# Fitting a minibinder to a DUF3783 domain

A site that mixes hydrophobic and charged side chains poses a double problem: a binder must cover the nonpolar surface without stranding the polar groups beside it. The target here, a DUF3783 domain-containing protein from Bacillota, offers such a surface to a 72-residue minibinder. Every structure and binding outcome below is computed, and none has been measured.

Target sequence: MNKVLIYLGTSNLKEKVIEDVFKQIGIEINYIDDDDLENTLEKLLELPRKEGEKGKREPFMFIDGDNVDEIKNLESILRDNNVKIERKAVKTKNNISWTLRALMDEVDEEFEYFQLRDHLYNLIMHPDKEKLKKDPDYLKLMSMAFSLLEDQNVGKDILEIAIKSIENFKN

Starting binder: MTPEEIQALPPQKRKAYLKGEELYAEAGEAAMAEVAEALRRWAKSPPHPNVIASYDDDGNPSYWYLARKKPR

The two are predicted to dock like this:
């Protein structure tokens, strides 16, 4: 049985909407808030359900589940019902012992990193064909940008430099 | 890749592979062929190990993070 922890944070999400969605799909939810930041995820999964409360951080979701297809299906249903929570994590044997604060901090970093990867992807998917033809430095830049995405360990700073180089190259 | 293999790709990688084929078909110029090959190579690469990706109808990704600790 899947279980989801929901941190409403700064969102305007309505508890009724969230609860109706999760009731229809048969997934148990518990709310977590700023009072829970120093508790481990393991502890939080065991606590009784409480009312949702706004907090100071971005909305966050944590799933106790291991079926990739079920997680993707949940995402699709949430999307169809306009429940948008971008910071989402899956339970692992390692992260279950982390505090909520530590997990949320790590997910914030991963979210920013993947935003940069997707930004670079979108830039290289729309190359300026005239610059490709005319400017060998633009060709080198675009080819290098691609090699960065192939590197699963490429650093955030390097991604930022590549993005700025492409965006400033327009002129 | 066969049509079946292309259709099985994650949406971002499928788009990249098809963009690469589009550019290659236009390749009267070496520059376009080079970018096309890079797109097709990336499309065949494995998914990122730190995420489970889900895609909307437009192919935009949304991620669930595994949030693994890295060794110090």
């Amino acid at each position: 049985m899947n279980k989801v922890l929901i941190y409403l944070g700064t969102s305007n999400l309505k508890e009724k909407v969230i609860e109706d969605v999760f009731k229809q799909i048969g997934i148990e939810i518990n709310y977590i808030d700023d009072d829970d930041l120093e508790n481990t995820l393991e502890k939080l999964l065991e606590l009784p359900r409480k009312e949702g409360e706004k907090g100071k951080r971005e909305p966050f979701m944590f799933i106790d589940g291991d079926n990739v297809d079920e997680i993707k299906n949940l995402e699709s249903i949430l999307r169809d019902n306009n429940v948008k929570i971008e910071r989402k994590a899956v339970k692992t044997k390692n992260n279950i012992s982390w505090t909520l604060r530590a997990l949320m901090d790590e997910v914030d970093e991963e979210f920013e990193y993947f935003q940069l990867r997707d930004h670079l992807y979108n830039l290289i998917m729309h190359p300026d064909k005239e610059k490709l033809k005319k400017d060998p430095d633009y060709l080198k830049l675009m080819s290098m940008a691609f090699s960065l995405l192939e590197d699963q360990n490429v650093g955030k700073d390097i991604l930022e430099i590549a993005i700025k180089s492409i965006e400033n190259f327009k002129n | 890749m066969t049509p079946e293999e292309i259709q099985a790709l994650p949406p971002q990688k499928r788009k990249a592979y098809l963009k690469g084929e589009e550019l290659y078909a236009e390749a009267g110029e070496a520059a376009m062929a080079e970018v096309a090959e890079a797109l097709r190579r990336w499309a065949k690469s494995p998914p990122h190990p730190n995420v489970i990706a889900s895609y909307d109808d437009d192919g935009n990704p949304s991620y669930w993070y595994l949030a693994r600790k890295k060794p110090r």

Each design is compared with the parent sequence, meaning the best so far. Mutations always belong to the binder, and the residues they contact belong to the target.

## The third helix and second strand

V35I lengthens a third-helix valine that packs on target Leu132. This binder is predicted to match the parent. Ile35 also reaches Leu139, Met142 and Phe146, but the wider contact brings no evident benefit and is not kept.

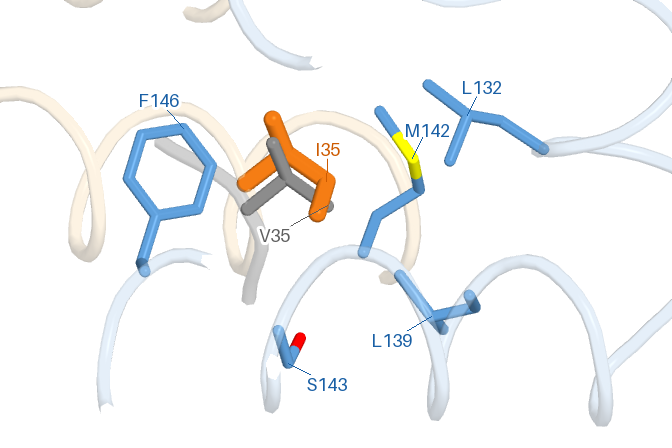
V35I near target Leu132, Leu139, Met142 and Phe146, with the old side chain gray, the new one orange and target residues blue. Each close-up shows one of several predicted models, with close polar atoms joined by dashes; the text follows the consensus of the predictions, so the two can differ.

The next design combines Q12R, L39P, D56Q and K69Q. In the parent, Gln12 hydrogen-bonds to target Asp118 and Tyr121, Leu39 packs on Phe146, Asp56 meets Arg79, and Lys69 grazes Trp98. Predicted association deteriorates sharply, and no reliable pose emerges. Proline may disrupt the third helix, though its effect is not isolated.

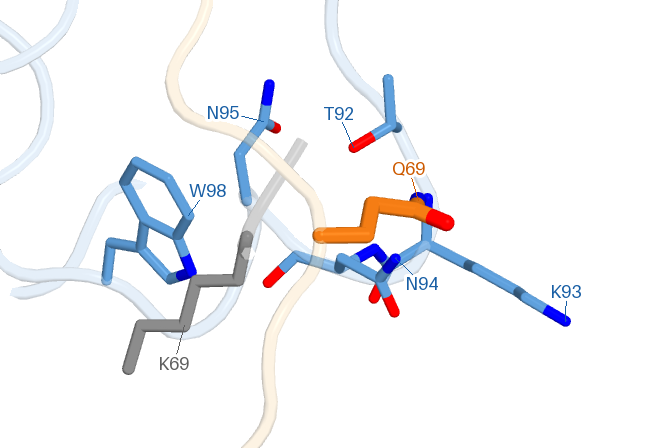
K69Q, overlaid on the parent's pose, near target Thr92, Asn95 and Trp98.

W64I replaces a second-strand tryptophan that lies against target Met61, Ile63, Ile71, Leu74, Lys88 and Val90 and hydrogen-bonds to Glu75. The variant is expected to associate about as readily as the parent. Ile64 covers Ile71, Glu75, Lys88, Ala89 and Val90, while its neighbors lose their hydrogen bonds to Lys88. A smaller hydrophobic residue apparently suffices.

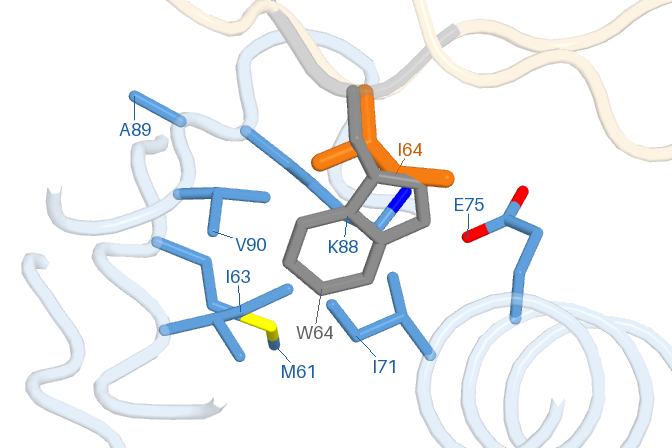
W64I among target Met61, Ile63, Ile71, Glu75 and Val90.

## Connecting loops and their neighbors

A31K puts a charge on a loop alanine touching target Leu132 and Leu139. According to the prediction, the binder is no better or worse at holding the target. Lys31 packs on Lys133 and Leu139 and hydrogen-bonds to the Lys133 backbone. Losses elsewhere, including binder Glu34's bond to Ser143, may offset this.

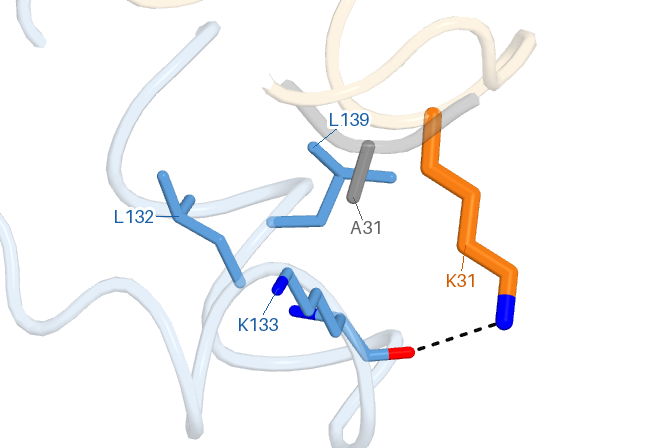
A31K beside target Leu132, Lys133 and Leu139.

R41M, Y55F, A67F and K69M come together. Arg41 forms a salt bridge with target Glu150, Tyr55 grazes Arg79, Ala67 packs on Trp98, and Lys69 only brushes it. Modelled binding is reduced. Phe67 spreads over Trp98, Leu103, Glu106, Val107 and Glu110, but the salt bridge disappears, as does binder Leu66's backbone bond to Asn95. These polar losses may outweigh the added packing.

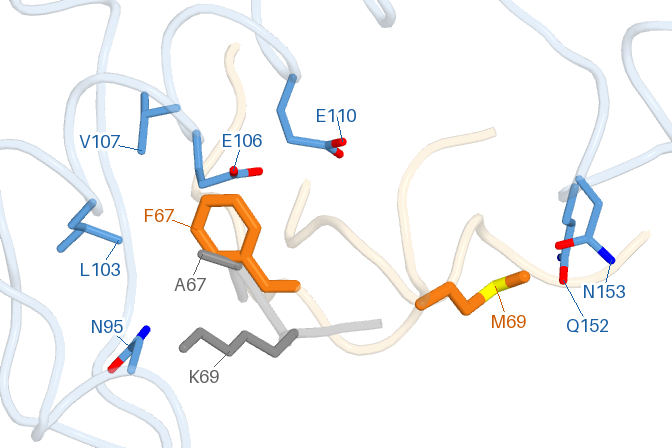
A67F and K69M, with target Leu103, Glu106, Val107, Glu110, Gln152 and Asn153.

L66F alters a loop leucine that packs on target Val90 and Thr92 and bonds through its backbone to Asn95. The design is predicted to perform like the parent. Phe66 keeps these contacts, although binder Ala67 leaves Trp98. The ring seems to fit without adding anything.

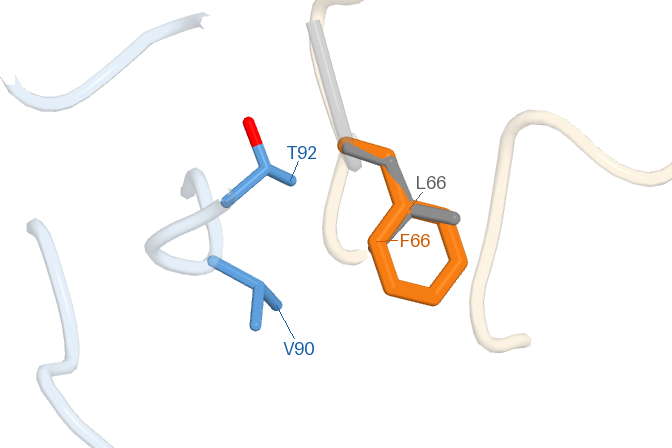
L66F against target Val90 and Thr92.

## The strand edge and adjoining helices

Y63R replaces a tyrosine that packs on target Phe114 and Asp118, hydrogen-bonds to Asp118, and makes a backbone bond to Lys88. Computed association deteriorates. Arg63 retains the Phe114 and Lys88 contacts and forms a salt bridge with Asp118, while binder Trp42 gains a bond to the Leu149 backbone. The contact pattern alone does not explain the decline. Perhaps a rigid aromatic ring suits Phe114 better than a flexible charged chain.

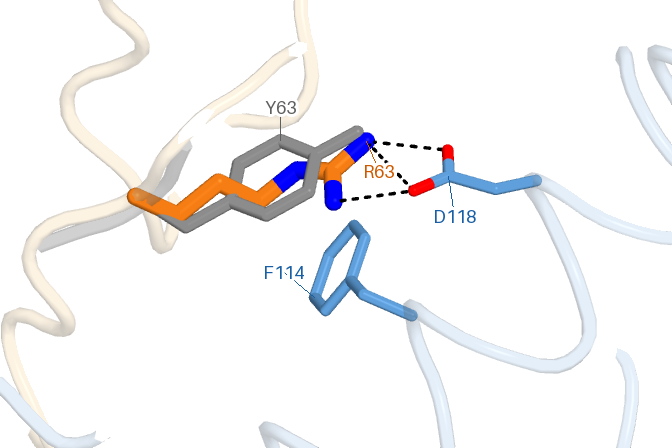
Y63R beside target Phe114 and Asp118.

Q12N and L39W now accompany V35I and L66F. The original residues contact, respectively, target Asp118 and Tyr121, Phe146, Leu132, and Val90 and Thr92. The variant is expected to associate as readily as the parent. Trp39 extends to Ile124 and Met125, and Ile35 and Phe66 behave as before. The shorter Asn12 loses Asp118, and binder Glu34 loses its Ser143 bond, so gains and losses may cancel.

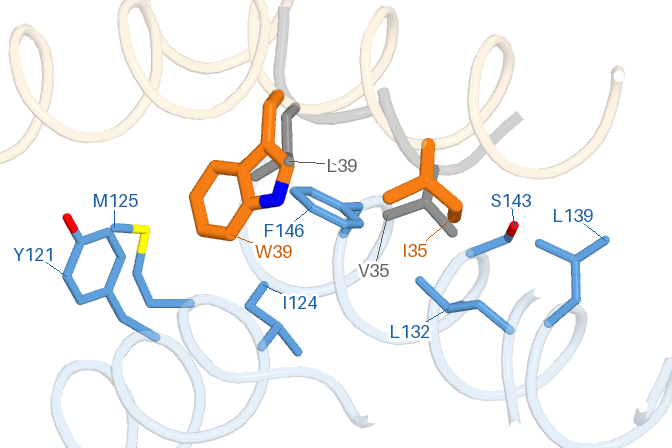
V35I and L39W near target Ile124, Met125, Leu132, Leu139 and Phe146.

S62W replaces a strand serine that hydrogen-bonds to target Glu75 and Lys88. The prediction leaves the binder's hold essentially unchanged. Trp62 simply packs on Glu75, suggesting that the serine's bonds are replaceable.

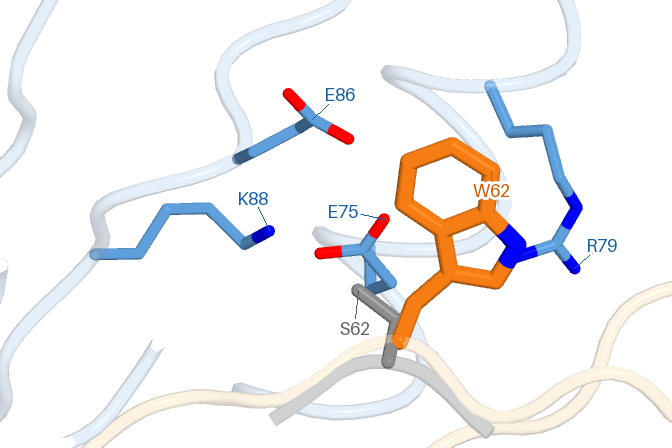
S62W near target Glu75, Arg79, Glu86 and Lys88.

The next design carries L39F, Y55F, S62T and Y65E. Leu39 touches target Phe146, Tyr55 grazes Arg79, and Ser62 bonds to Glu75 and Lys88. Tyr65 pairs backbone to backbone with Lys88 and Val90 and packs on Val107, Glu110, Phe111 and Phe114. Predicted binding is greatly reduced, with no dependable placement of the binder. A carboxylate in this largely hydrophobic pocket, beside Glu110, is a plausible but unproven cause.

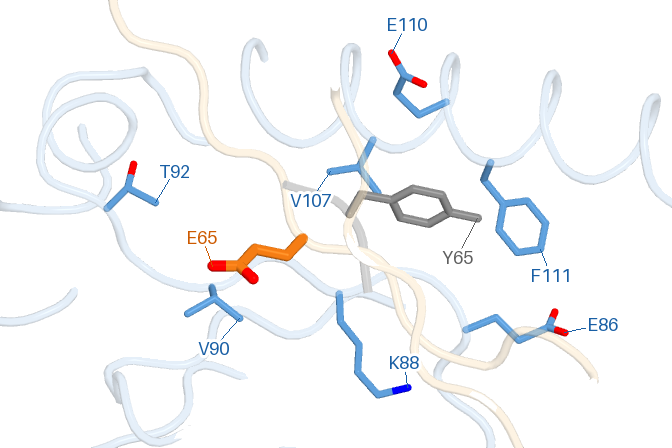
Y65E near target Lys88, Val90, Val107, Glu110 and Phe111.

H48Y, P49N, Y65R and L66M alter the same strand and the loops flanking the sheet. His48 contacts target Phe114 and Gln152, Pro49 packs on Gln152, Tyr65 fills its pocket, and Leu66 rests on Val90 and Thr92. This binder is predicted to fall far short of the parent, and its pose is uncertain. The pocket may dislike either charge, though the other mutations could also be responsible.

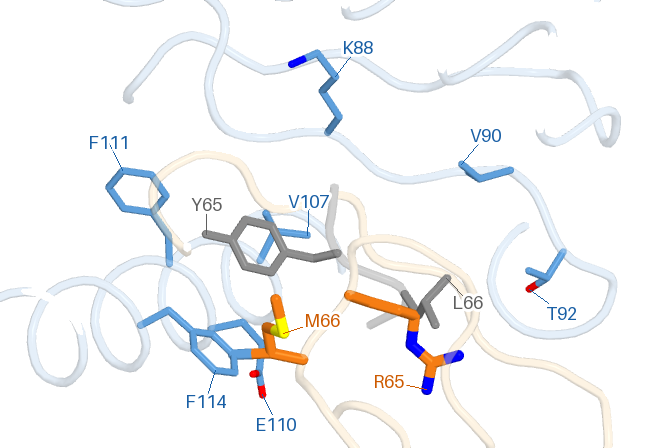
Y65R and L66M near target Val90, Thr92, Val107, Phe111 and Phe114.

E26Q, L39M, D56V and Y63H affect a salt bridge to target Lys129, packing on Phe146, a contact with Arg79, and the tyrosine's interactions with Phe114 and Asp118. Modelled association deteriorates severely, leaving no trustworthy pose. Removing acids near target bases while changing the ring at position 63 may be too much at once. All the designs so far leave the starting sequence as parent.

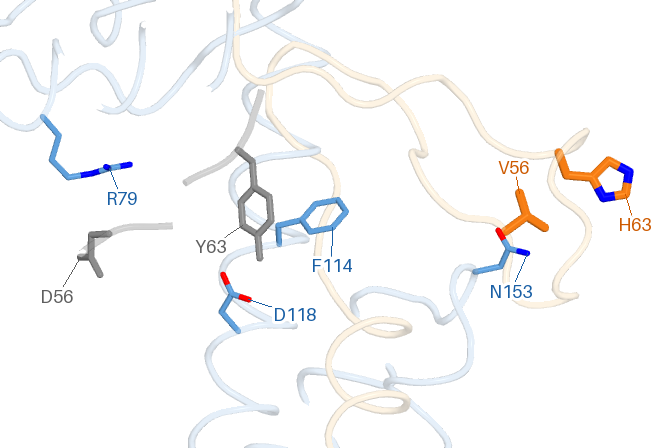
Y63H and D56V, overlaid on the parent's pose, with target Arg79, Phe114 and Asp118.

## The second helix and the loop after the sheet

A16L enlarges a second-helix alanine that only skims target Tyr121 and Met125. The variant is predicted to associate far more readily than the parent. Leu16 packs on Tyr121, binder Leu23 gains Met125 and Pro127, and binder Tyr24 bonds to the Ile124 backbone, although Gln12 loses its contacts. Leucine probably fills a gap and reseats the helix on this hydrophobic surface. A16L joins the parent sequence.

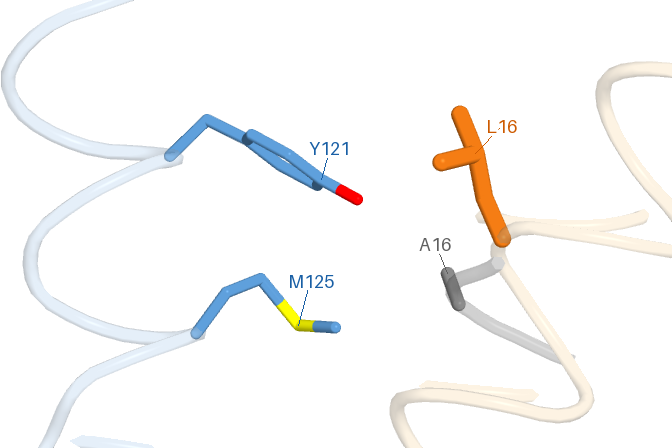
A16L beside target Tyr121 and Met125.

E26K, A27G, S45I and L66I are applied to this parent. Glu26 now barely reaches target Lys129, Ala27 packs on Leu132, Ser45 grazes Glu150, and Leu66 contacts Val90, Thr92 and Asn95. According to the prediction, the binder holds the target much less well. Ile45 packs on Glu150, but Lys26 and Gly27 make no lasting contact, Ile66 scarcely touches the target, and the recent Leu23 and Tyr24 contacts vanish. Charge repulsion and a helix-weakening glycine may together unseat the second helix.

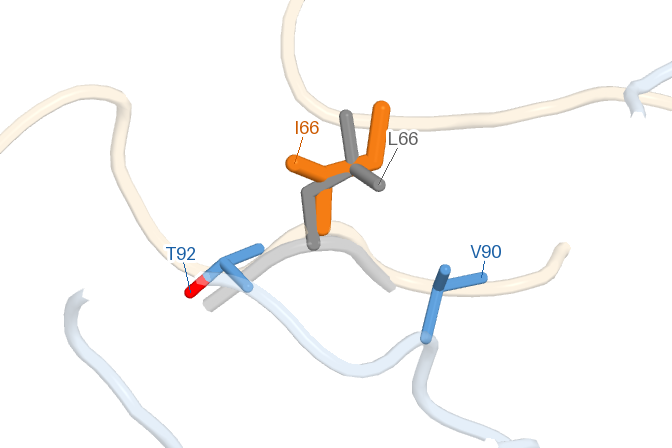
L66I near target Val90 and Thr92.

The next design combines G20W, A27L, Y65F and A67E. Gly20 skims target Met125, Ala27 touches Leu132, Tyr65 occupies its pocket, and Ala67 packs on Trp98. Predicted binding is enhanced. Trp20 bonds to the Ile124 backbone and packs on Ile124, Pro127, Leu132, Met142 and Phe146, while Leu27 covers Leu132 and Lys133. Phe65 preserves the tyrosine's contacts, and Glu67 hydrogen-bonds to Thr92 and Asn94. Binder Gln12 regains its partners, while Tyr24 loses its own and Leu23 leaves Met125. Fuller packing and the new bonds could both contribute, so no single mutation takes the credit. All four enter the parent sequence.

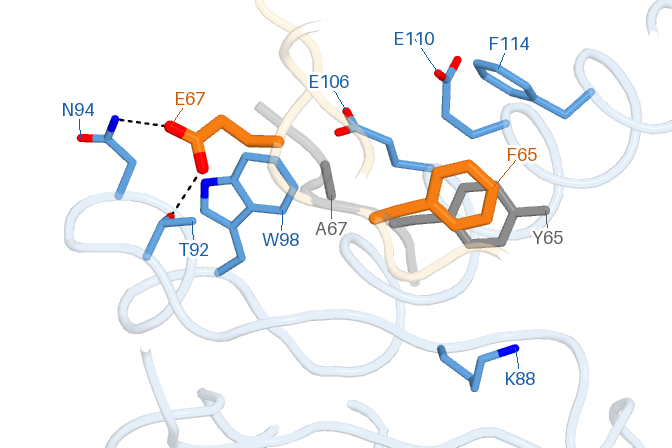
Y65F and A67E among target Lys88, Thr92, Asn94, Trp98, Glu110 and Phe114.

## The first strand and its surroundings

A53V changes a first-strand alanine that hardly reaches target Lys72. This binder is expected to match the parent. Val53 remains equally peripheral, which probably explains the lack of effect, and it is not kept.

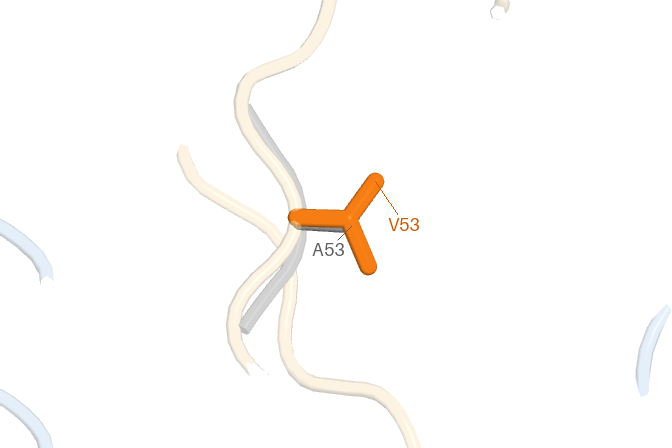
A53V, with no target residue close enough to be drawn.

E26V, A38R, S54D and E67K come together. Glu26 forms a salt bridge with target Lys129, Ala38 packs on Ser143, Ser54 touches Lys72 and Glu75 and bonds to Arg79, and Glu67 bonds to Thr92 and Asn94. Computed association deteriorates. Asp54 gains a salt bridge with Arg79 and Arg38 stays on Ser143, but Val26 shifts to Lys133 and Lys67 finds no stable partner. Binder Gln12 also loses its Asp118 bond, and Trp20 its packing on Ile124. The new ion pair apparently cannot cover these losses.

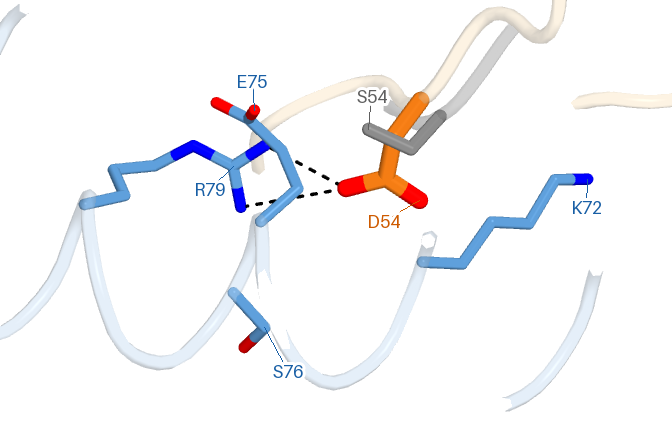
S54D near target Lys72, Glu75, Ser76 and Arg79.

I52Y, S62V, F65L and E67G span both strands and the following loop. Ile52 packs on target Val68 and Ile71, Ser62 bonds to Glu75 and Lys88, Phe65 fills its pocket, and Glu67 holds Thr92 and Asn94. The variant is predicted to associate far less readily than the parent. Tyr52 moves to Lys72, Val62 only packs on Glu75, and Gly67 barely makes contact. Leu65 keeps the backbone pairing but packs only on Ala89 and Val107, and binder Tyr63 loses its hydrogen bonds. An underfilled pocket and lost polar contacts probably compound each other.

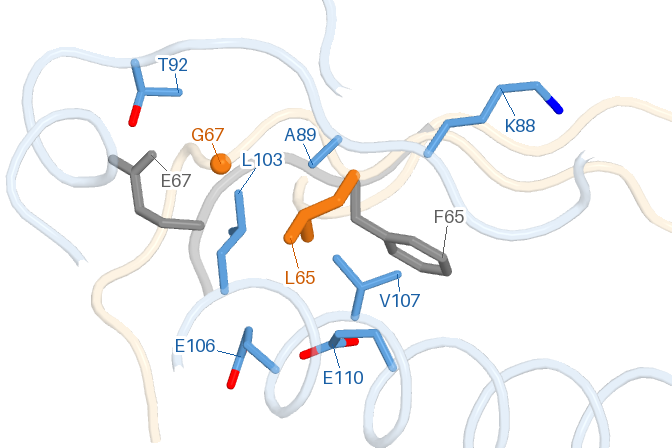
F65L and E67G near target Lys88, Ala89, Thr92, Val107 and Glu110.

## What the target asks of a binder

The best design carries A16L, G20W, A27L, Y65F and A67E. It is predicted to bind far better than the start, with a confidently modelled interface.

Final binder: MTPEEIQALPPQKRKLYLKWEELYAELGEAAMAEVAEALRRWAKSPPHPNVIASYDDDGNPSYWFLERKKPR

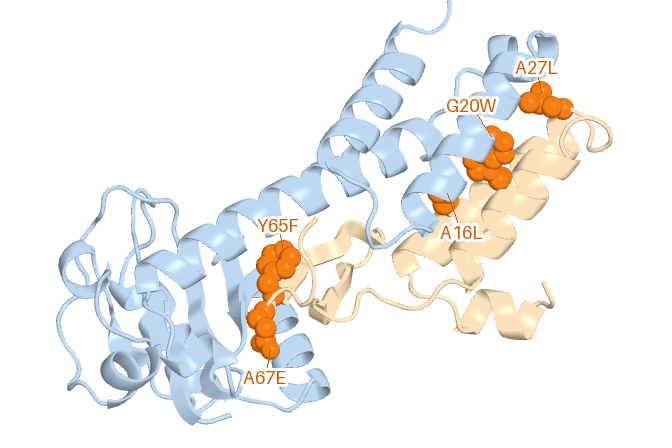
The final complex, with the target pale blue, the binder pale orange and side chains that differ from the start as orange spheres.

The predictions favor hydrophobic bulk on the binder's second helix, facing the target surface from Tyr121 to Phe146. Leu16 has the clearest support, while Trp20 and Leu27 are supported only as part of a group. Binder Val35, Leu39 and Trp42 complete this face, but enlarging positions 35 and 39 brings no predicted gain.

On the second strand, the models favor backbone pairing with target Lys88 and Val90, tyrosine at binder position 63, a hydrophobic residue at 64, and an aromatic ring at 65. Positions 62 and 66 each accept an aromatic replacement. Around the rim, the favored design pairs binder Glu26 with target Lys129, Arg41 with Glu150, and Glu67 with Thr92 and Asn94.

The predictions argue directly against arginine at position 63. More tentatively, since these changes come in combinations, they argue against charged or smaller residues at 65, proline or glycine substitutions in the contacting helices, and giving up the rim's polar partners.